The target is a MoaD/ThiS family protein from Methanothrix sp.

Target sequence: MRIRLRSFGSLRRYLGRDLMIEIDEGSLLRDVLLSLPEHERLLDGLKIRDDIYVLVNGRSVSDINTALNDGDEISIVPAIIGG

Starting nanobody, numbered sequentially along the chain: QVQLQESGGGLVMTGGSLRLSCAVSGRTFSVKAMAWFRQAPGKEREFVSGMSLSSGRTYSADSVKDRFTISRDKTKNTVYLQMNSLKPEDTAVYYCAAMKLVFPFEDLSARTANYWGQGTQVTVSS

This is the structural model for those sequences.
């Protein structure tokens, strides 16, 4: 199945604006996130970092065990924290 | 953890051939694609050729697609780059890269690689 990964703000320097990813049917959000280069930019262990929002099809998610479907869009967005 | 080790570089005359090898070890089940990149002095690291390990599909940059061929020996966990009709502009350090995700060829860049080898020098003399 094909998944679109979009990066916003400062995260665009990490992965660029857009990536298409081919993964096995039945894959979870964690399978994508944990397979990204330098995934510690997004995750603290198995938890999405507090300074990052992850959306699947425009809906915020906190559980990386969320199932993905063909054509899903994952957005990674930095949360602006002080400063 | 995946470890990559390149070998087979060296000095070769224009029009000559070399075969580079990339030995892959460690947690290899997580590797979904392999690619070769190269970096000439003063230039950015550029994509050369890649392979999806699940489909066996290969693709190469336009500058090398008629001269370079990527291949794999599953029994030895080794990926090769056969380089034919070498030109002085092919002189570079060649790097093996491994990816845990499969990307379309137009999206391949140094940012998509999870693991890198140490590189092997290829020098093509006139």
């Amino acid at each position: 199945m094909r998944i679109r990964l979009r990066s916003f703000g400062s995260l665009r320097r990490y992965l660029g604006r857009d990536l298409m990813i081919e993964i096995d049917e039945g894959s979870l959000l964690r399978d994508v996130l944990l397979s990204l280069p330098e995934h510690e930019r997004l995750l603290d262990g198995l938890k999405i970092r507090d300074d990052i929002y992850v959306l699947v099809n425009g809906r915020s998610v906190s559980d990386i065990n969320t199932a993905l479907n063909d054509g899903d869009e994952i957005s990674i967005v930095p949360a602006i924290i002080g400063g | 953890q995946v470890q990559l080790q390149e070998s087979g570089g060296g000095l070769v005359m224009t029009g000559g051939s070399l075969r580079l090898s990339c030995a892959v070890s460690g947690r290899t089940f997580s590797v979904k694609a392999m690619a070769w990149f190269r970096q000439a002095p003063g230039k950015e690291r550029e994509f050369v050729s890649g392979m999806s390990l699940s489909s066996g599909r290969t693709y190469s940059a336009d500058s090398v697609k008629d001269r370079f061929t990527i291949s794999r020996d599953k029994t030895k966990n080794t990926v090769y780059l056969q380089m034919n009709s070498l030109k002085p502009e092919d002189t570079a350090v060649y790097y093996c890269a491994a990816m845990k995700l499969v990307f379309p060829f137009e999206d391949l860049s140094a940012r998509t690689a999870n693991y890198w080898g140490q590189g092997t020098q290829v020098t093509v003399s006139s």

All structures and binding outcomes here come from prediction, and none has been measured.

## Step 1: Positions 100 and 111

Are the binder mutations Lys100→His and Arg111→Ile likely to hurt binding? Yes, predicted binding falls far below that of the starting design, which is kept. In the binder's CDR3 loop, Lys100 originally rests on target Ser35 and Arg111 on target Leu15. The mutant cannot be placed reliably, so neither mutation can be singled out.

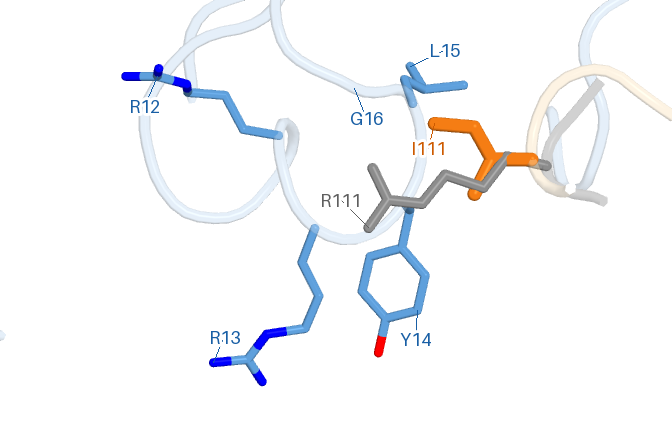
Arg111→Ile near target Arg13, Tyr14 and Leu15, with the old side chain gray, the new one orange and target residues blue. In every panel, a dashed line is a polar contact in that particular model; the text counts only contacts that most of the models share.

## Step 2: Positions 100 and 111

Suppose the binder carried Lys100→Val and Arg111→Gln. Would it bind more poorly? Yes, much more poorly in the prediction, so the starting design stays. Again no dependable pose emerges. Both pairs remove two long, positive side chains, which may matter for reach or charge.

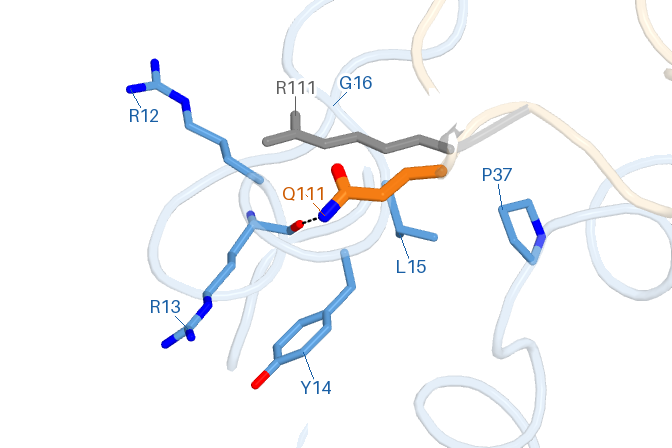
Arg111→Gln near target Arg13, Tyr14 and Leu15.

## Step 3: Position 104

How should Pro104→Met rank against the starting design? Far above it in predicted binding, making this the best design so far. In CDR3, proline only lies against Met20 on a target strand. Methionine also reaches target Arg2 and Glu22 and forms a backbone hydrogen bond with Met20, probably because it has the backbone NH that proline lacks. Binder Leu101 also gains contact with target Val32, and binder Arg111 hydrogen-bonds to the backbone of target Arg13.

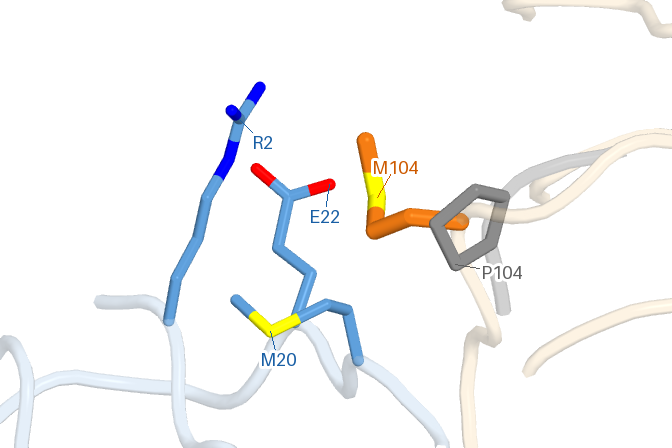
Pro104→Met beside target Arg2, Met20 and Glu22.

## Step 4: Position 103

What is Phe103→Ile likely to do to binding? Diminish it greatly, according to the prediction, so Phe103 stays. This CDR3 ring covers target Leu19 and Ile21, whereas isoleucine reaches only Leu19. The newly gained contacts of binder Leu101 and Arg111 vanish too. Hydrophobicity alone seems insufficient without the ring's breadth.

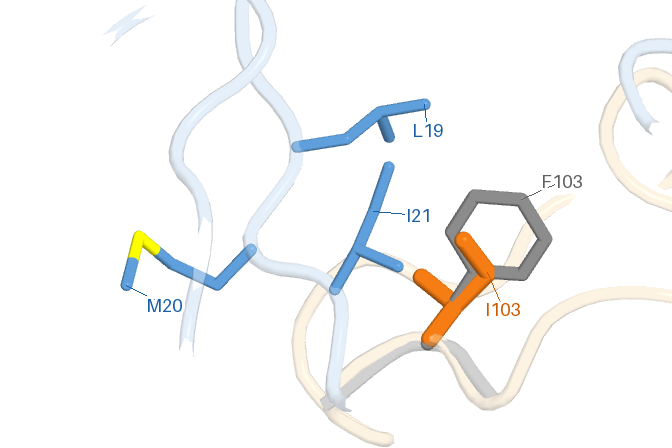
Phe103→Ile beside target Leu19, Met20 and Ile21.

## Step 5: Position 114

Does Asn114→Gln retain, exceed or fall short of the binding of the best design so far? It is predicted to fall far short and is dropped. Asparagine, in CDR3, hydrogen-bonds to the backbone of Ser35 at the end of a target helix. Glutamine instead leans on target Pro37, its extra carbon apparently carrying the amide out of position.

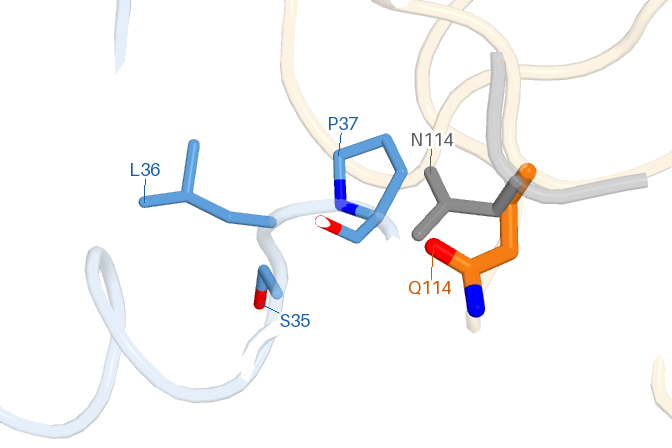
Asn114→Gln beside target Ser35, Leu36 and Pro37.

## Step 6: Position 112

Is Thr112→Ser likely to hurt the interaction? Yes, predicted binding weakens, and threonine stays. This CDR3 residue grazes target Leu19 and Pro37, while serine grazes only Pro37. Binder Arg111 also loses its hydrogen bond to target Arg13, suggesting that threonine's methyl group helps position this stretch of the loop.

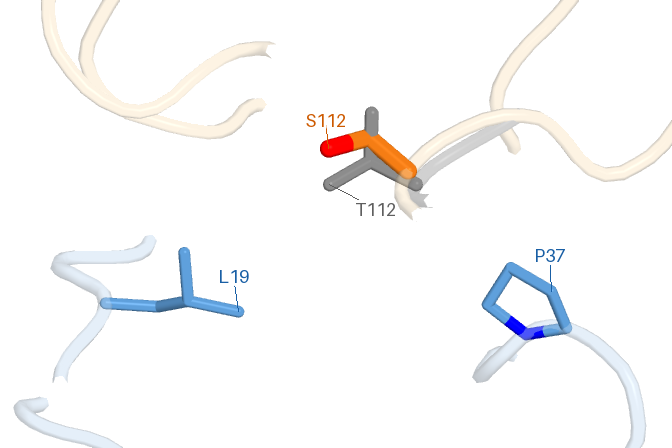
Thr112→Ser near target Leu19 and Pro37.

## Step 7: Position 101

Suppose Leu101→Phe were present. Would the nanobody become a poorer binder? Yes, a far poorer one by prediction, so leucine is kept. This CDR3 side chain nestles among target Ile21, Val32, Ser35 and Leu36, between strand and helix. Phenylalanine yields no reliable pose, perhaps because its rigid ring is too bulky for that space.

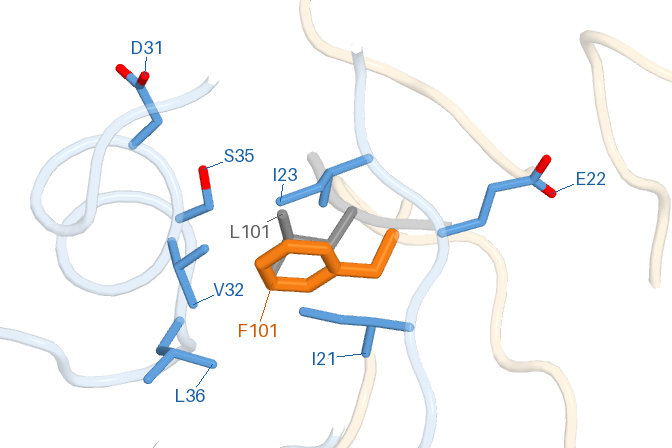
Leu101→Phe among target Ile21, Val32, Ser35 and Leu36.

## Step 8: Positions 105 and 111

Where should Phe105→Ile with Arg111→Asn rank against the best design so far? Below it in predicted binding, and neither mutation is kept. Neither residue at CDR3 position 105 touches the target consistently. At 111, the shorter asparagine loses the hydrogen bond to the backbone of target Arg13 and only brushes Arg13, Tyr14 and Pro37. That is a plausible cause, though an effect of Ile105 on the loop cannot be excluded.

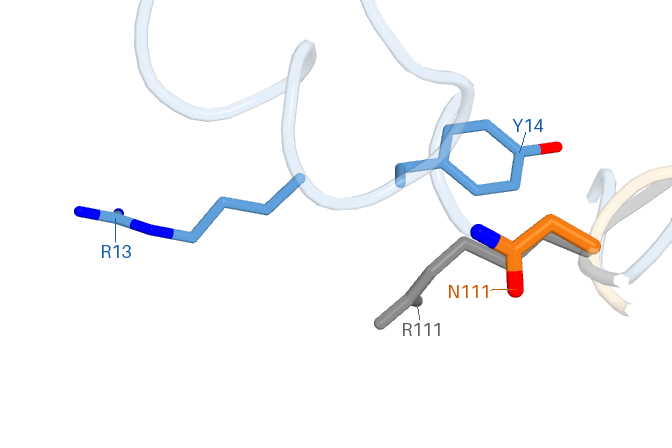
Arg111→Asn near target Arg13 and Tyr14.

## Step 9: Position 104

What is Met104→Asp likely to do to binding? Enhance it, the prediction says, giving a new best design so far. Aspartate keeps both the packing and the backbone hydrogen bond with target Met20. It gives up contact with target Glu22 but forms a salt bridge with target Arg2, where methionine merely packed. The charge pairing seems to outweigh the lost surface.

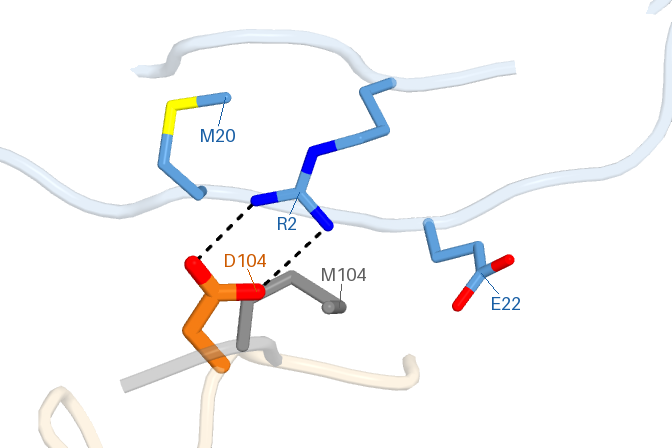
Met104→Asp beside target Arg2, Met20 and Glu22.

## Step 10: Position 103

Does Phe103→Met match, exceed or fall short of the best design so far? Its predicted binding falls far short, so it is discarded. Like isoleucine, methionine holds target Leu19 but loses Ile21. A flexible hydrophobic chain appears to be a poor substitute for a flat ring.

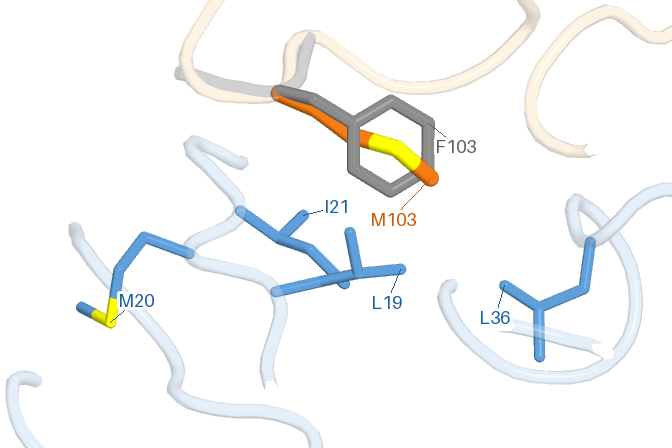
Phe103→Met beside target Leu19 and Ile21.

## Step 11: Position 114

Is Asn114→Val likely to harm binding? Yes, the predicted loss is large, and asparagine stays. In the best design so far, it both touches target Pro37 and hydrogen-bonds to the backbone of target Ser35. Valine keeps the Pro37 contact, but its side chain cannot hydrogen-bond. As with glutamine, packing alone does not seem to compensate.

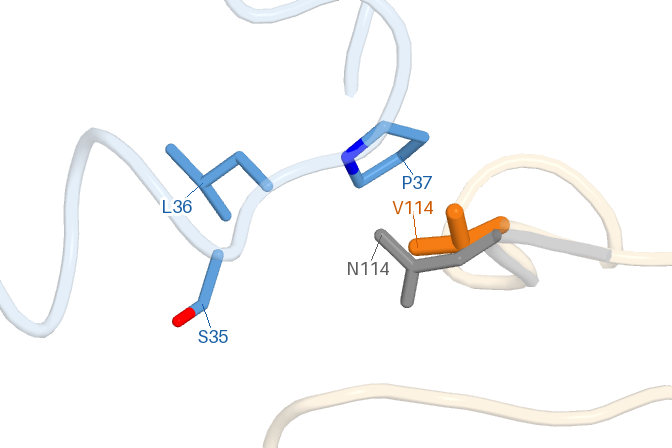
Asn114→Val beside target Ser35 and Pro37.

## Step 12: Positions 103 and 113

Suppose Phe103→Tyr and Ala113→Val were present. Would binding suffer? No, it is predicted to improve, and both mutations enter the best design so far. Tyrosine preserves the ring's contacts with target Leu19 and Ile21, while CDR3 Val113, like alanine, only skims target Pro37. Binder Asp107 actually loses its packing on target Leu19 and its hydrogen bond to the backbone of target Met20. These contacts do not explain the gain, and neither mutation can take sole credit.

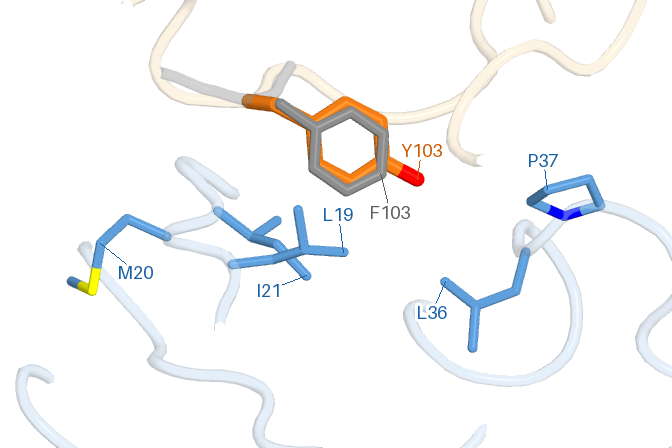
Phe103→Tyr beside target Leu19, Ile21 and Leu36.

## Step 13: Position 111

How should Arg111→Lys rank against the best design so far? About level in predicted binding, so arginine stays. Lysine loses the packing against target Arg13, Tyr14 and Leu15 but preserves the hydrogen bond to the Arg13 backbone. That bond, made by either long, positive residue, may matter more than the packing.

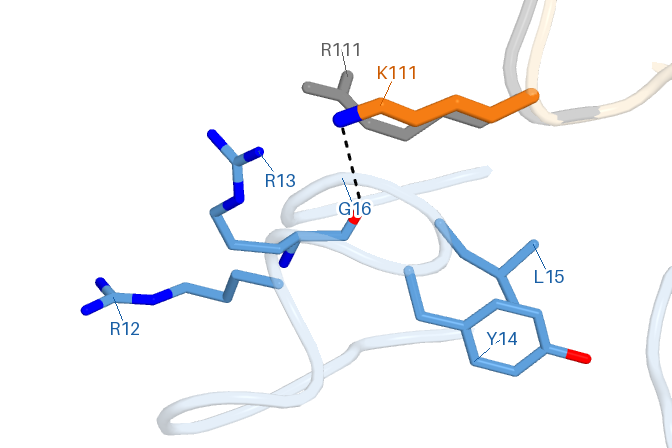
Arg111→Lys near target Arg13, Tyr14 and Leu15.

## Step 14: Position 103

What would Tyr103→Arg do to binding? It is expected to diminish it greatly and is not kept. With the ring over target Leu19 and Ile21 replaced, no trustworthy pose is found. A charged group probably suits this hydrophobic patch poorly.

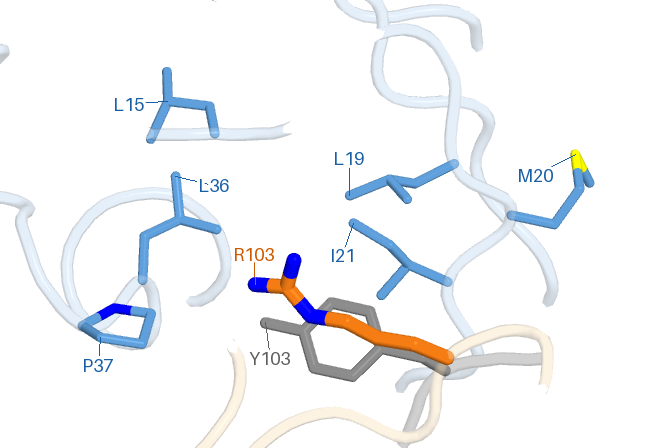
Tyr103→Arg near target Leu19, Ile21 and Leu36.

## Step 15: Position 103

Does Tyr103→Asn retain, exceed or fall short of the binding of the best design so far? It falls far short in the prediction, so tyrosine stays. Small, polar asparagine leaves target Leu19 and makes only glancing contact with Met20 and Ile21. Binder Leu101 loses target Val32, and binder Arg111 trades its hydrogen bond to target Arg13 for contact with Gly16. Binder Asp107 regains target Leu19, but binder Arg57 approaches the like-charged target Arg2. The ring seems to help seat the whole loop.

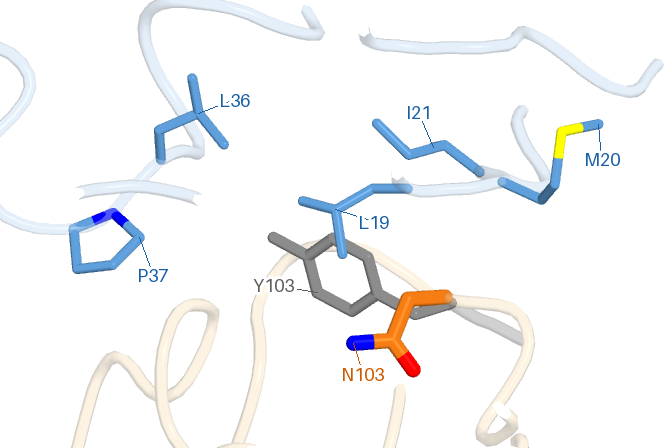
Tyr103→Asn near target Leu19, Met20 and Ile21.

## Step 16: Positions 102 and 114

Are Val102→Ser and Asn114→Asp likely to hurt the interaction? Yes, predicted binding drops sharply, and neither is kept. CDR3 Val102 lies against target Glu22 and pairs with its backbone, while Asn114 bonds to the backbone of target Ser35. The mutant has no reliable pose. Serine offers less packing surface and aspartate lacks asparagine's side-chain hydrogen bond donor, so either could be responsible.

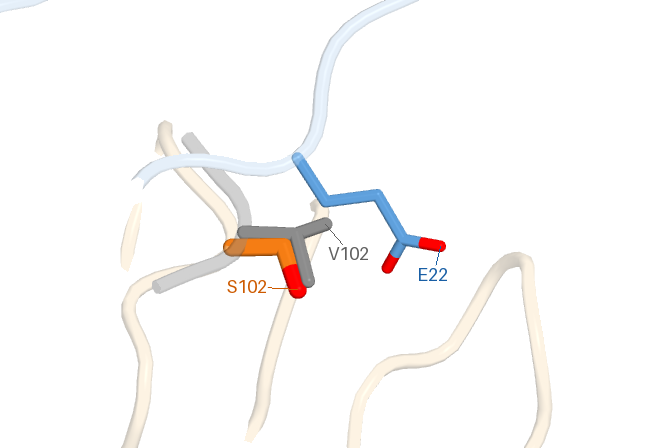
Val102→Ser beside target Glu22.

## What this target wants

The best design overall comes from step 12 and carries Phe103→Tyr, Pro104→Asp and Ala113→Val. Its interface is modelled with confidence, and its predicted binding is far better than the starting design's.

Final sequence: QVQLQESGGGLVMTGGSLRLSCAVSGRTFSVKAMAWFRQAPGKEREFVSGMSLSSGRTYSADSVKDRFTISRDKTKNTVYLQMNSLKPEDTAVYYCAAMKLVYDFEDLSARTVNYWGQGTQVTVSS

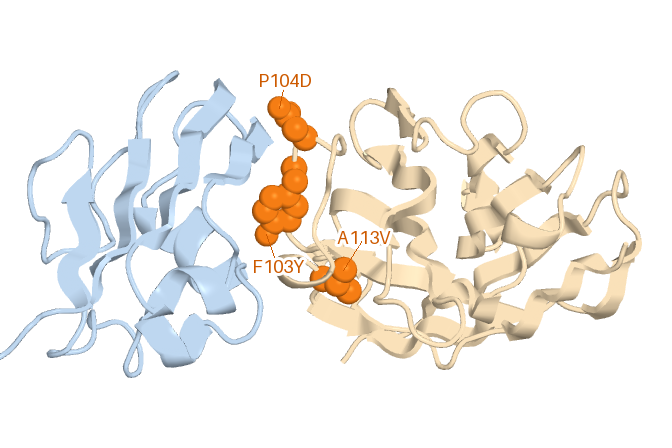
The final complex, with the target pale blue, the binder pale orange and the side chains that differ from the start as orange spheres.

The predictions favor a CDR3 that pairs with the target's strand, with binder Val102 and Asp104 bonding to the backbones of target Glu22 and Met20. Position 104 does best with an available backbone NH and a negative charge facing target Arg2. Binder position 103 needs an aromatic ring across target Leu19 and Ile21, and 101 prefers leucine to phenylalanine between strand and helix.

Farther along the binder, the predictions favor arginine or lysine at 111 to reach the backbone of target Arg13, threonine over serine at 112, and asparagine at 114 for the backbone of target Ser35. Binder Lys100, which rests on Ser35, and Val102 are sensible to keep, though neither is tested alone. The choices to avoid are proline at 104, nonaromatic residues at 103, extra bulk at 101, and replacements that give up the hydrogen bonds at 111 or 114.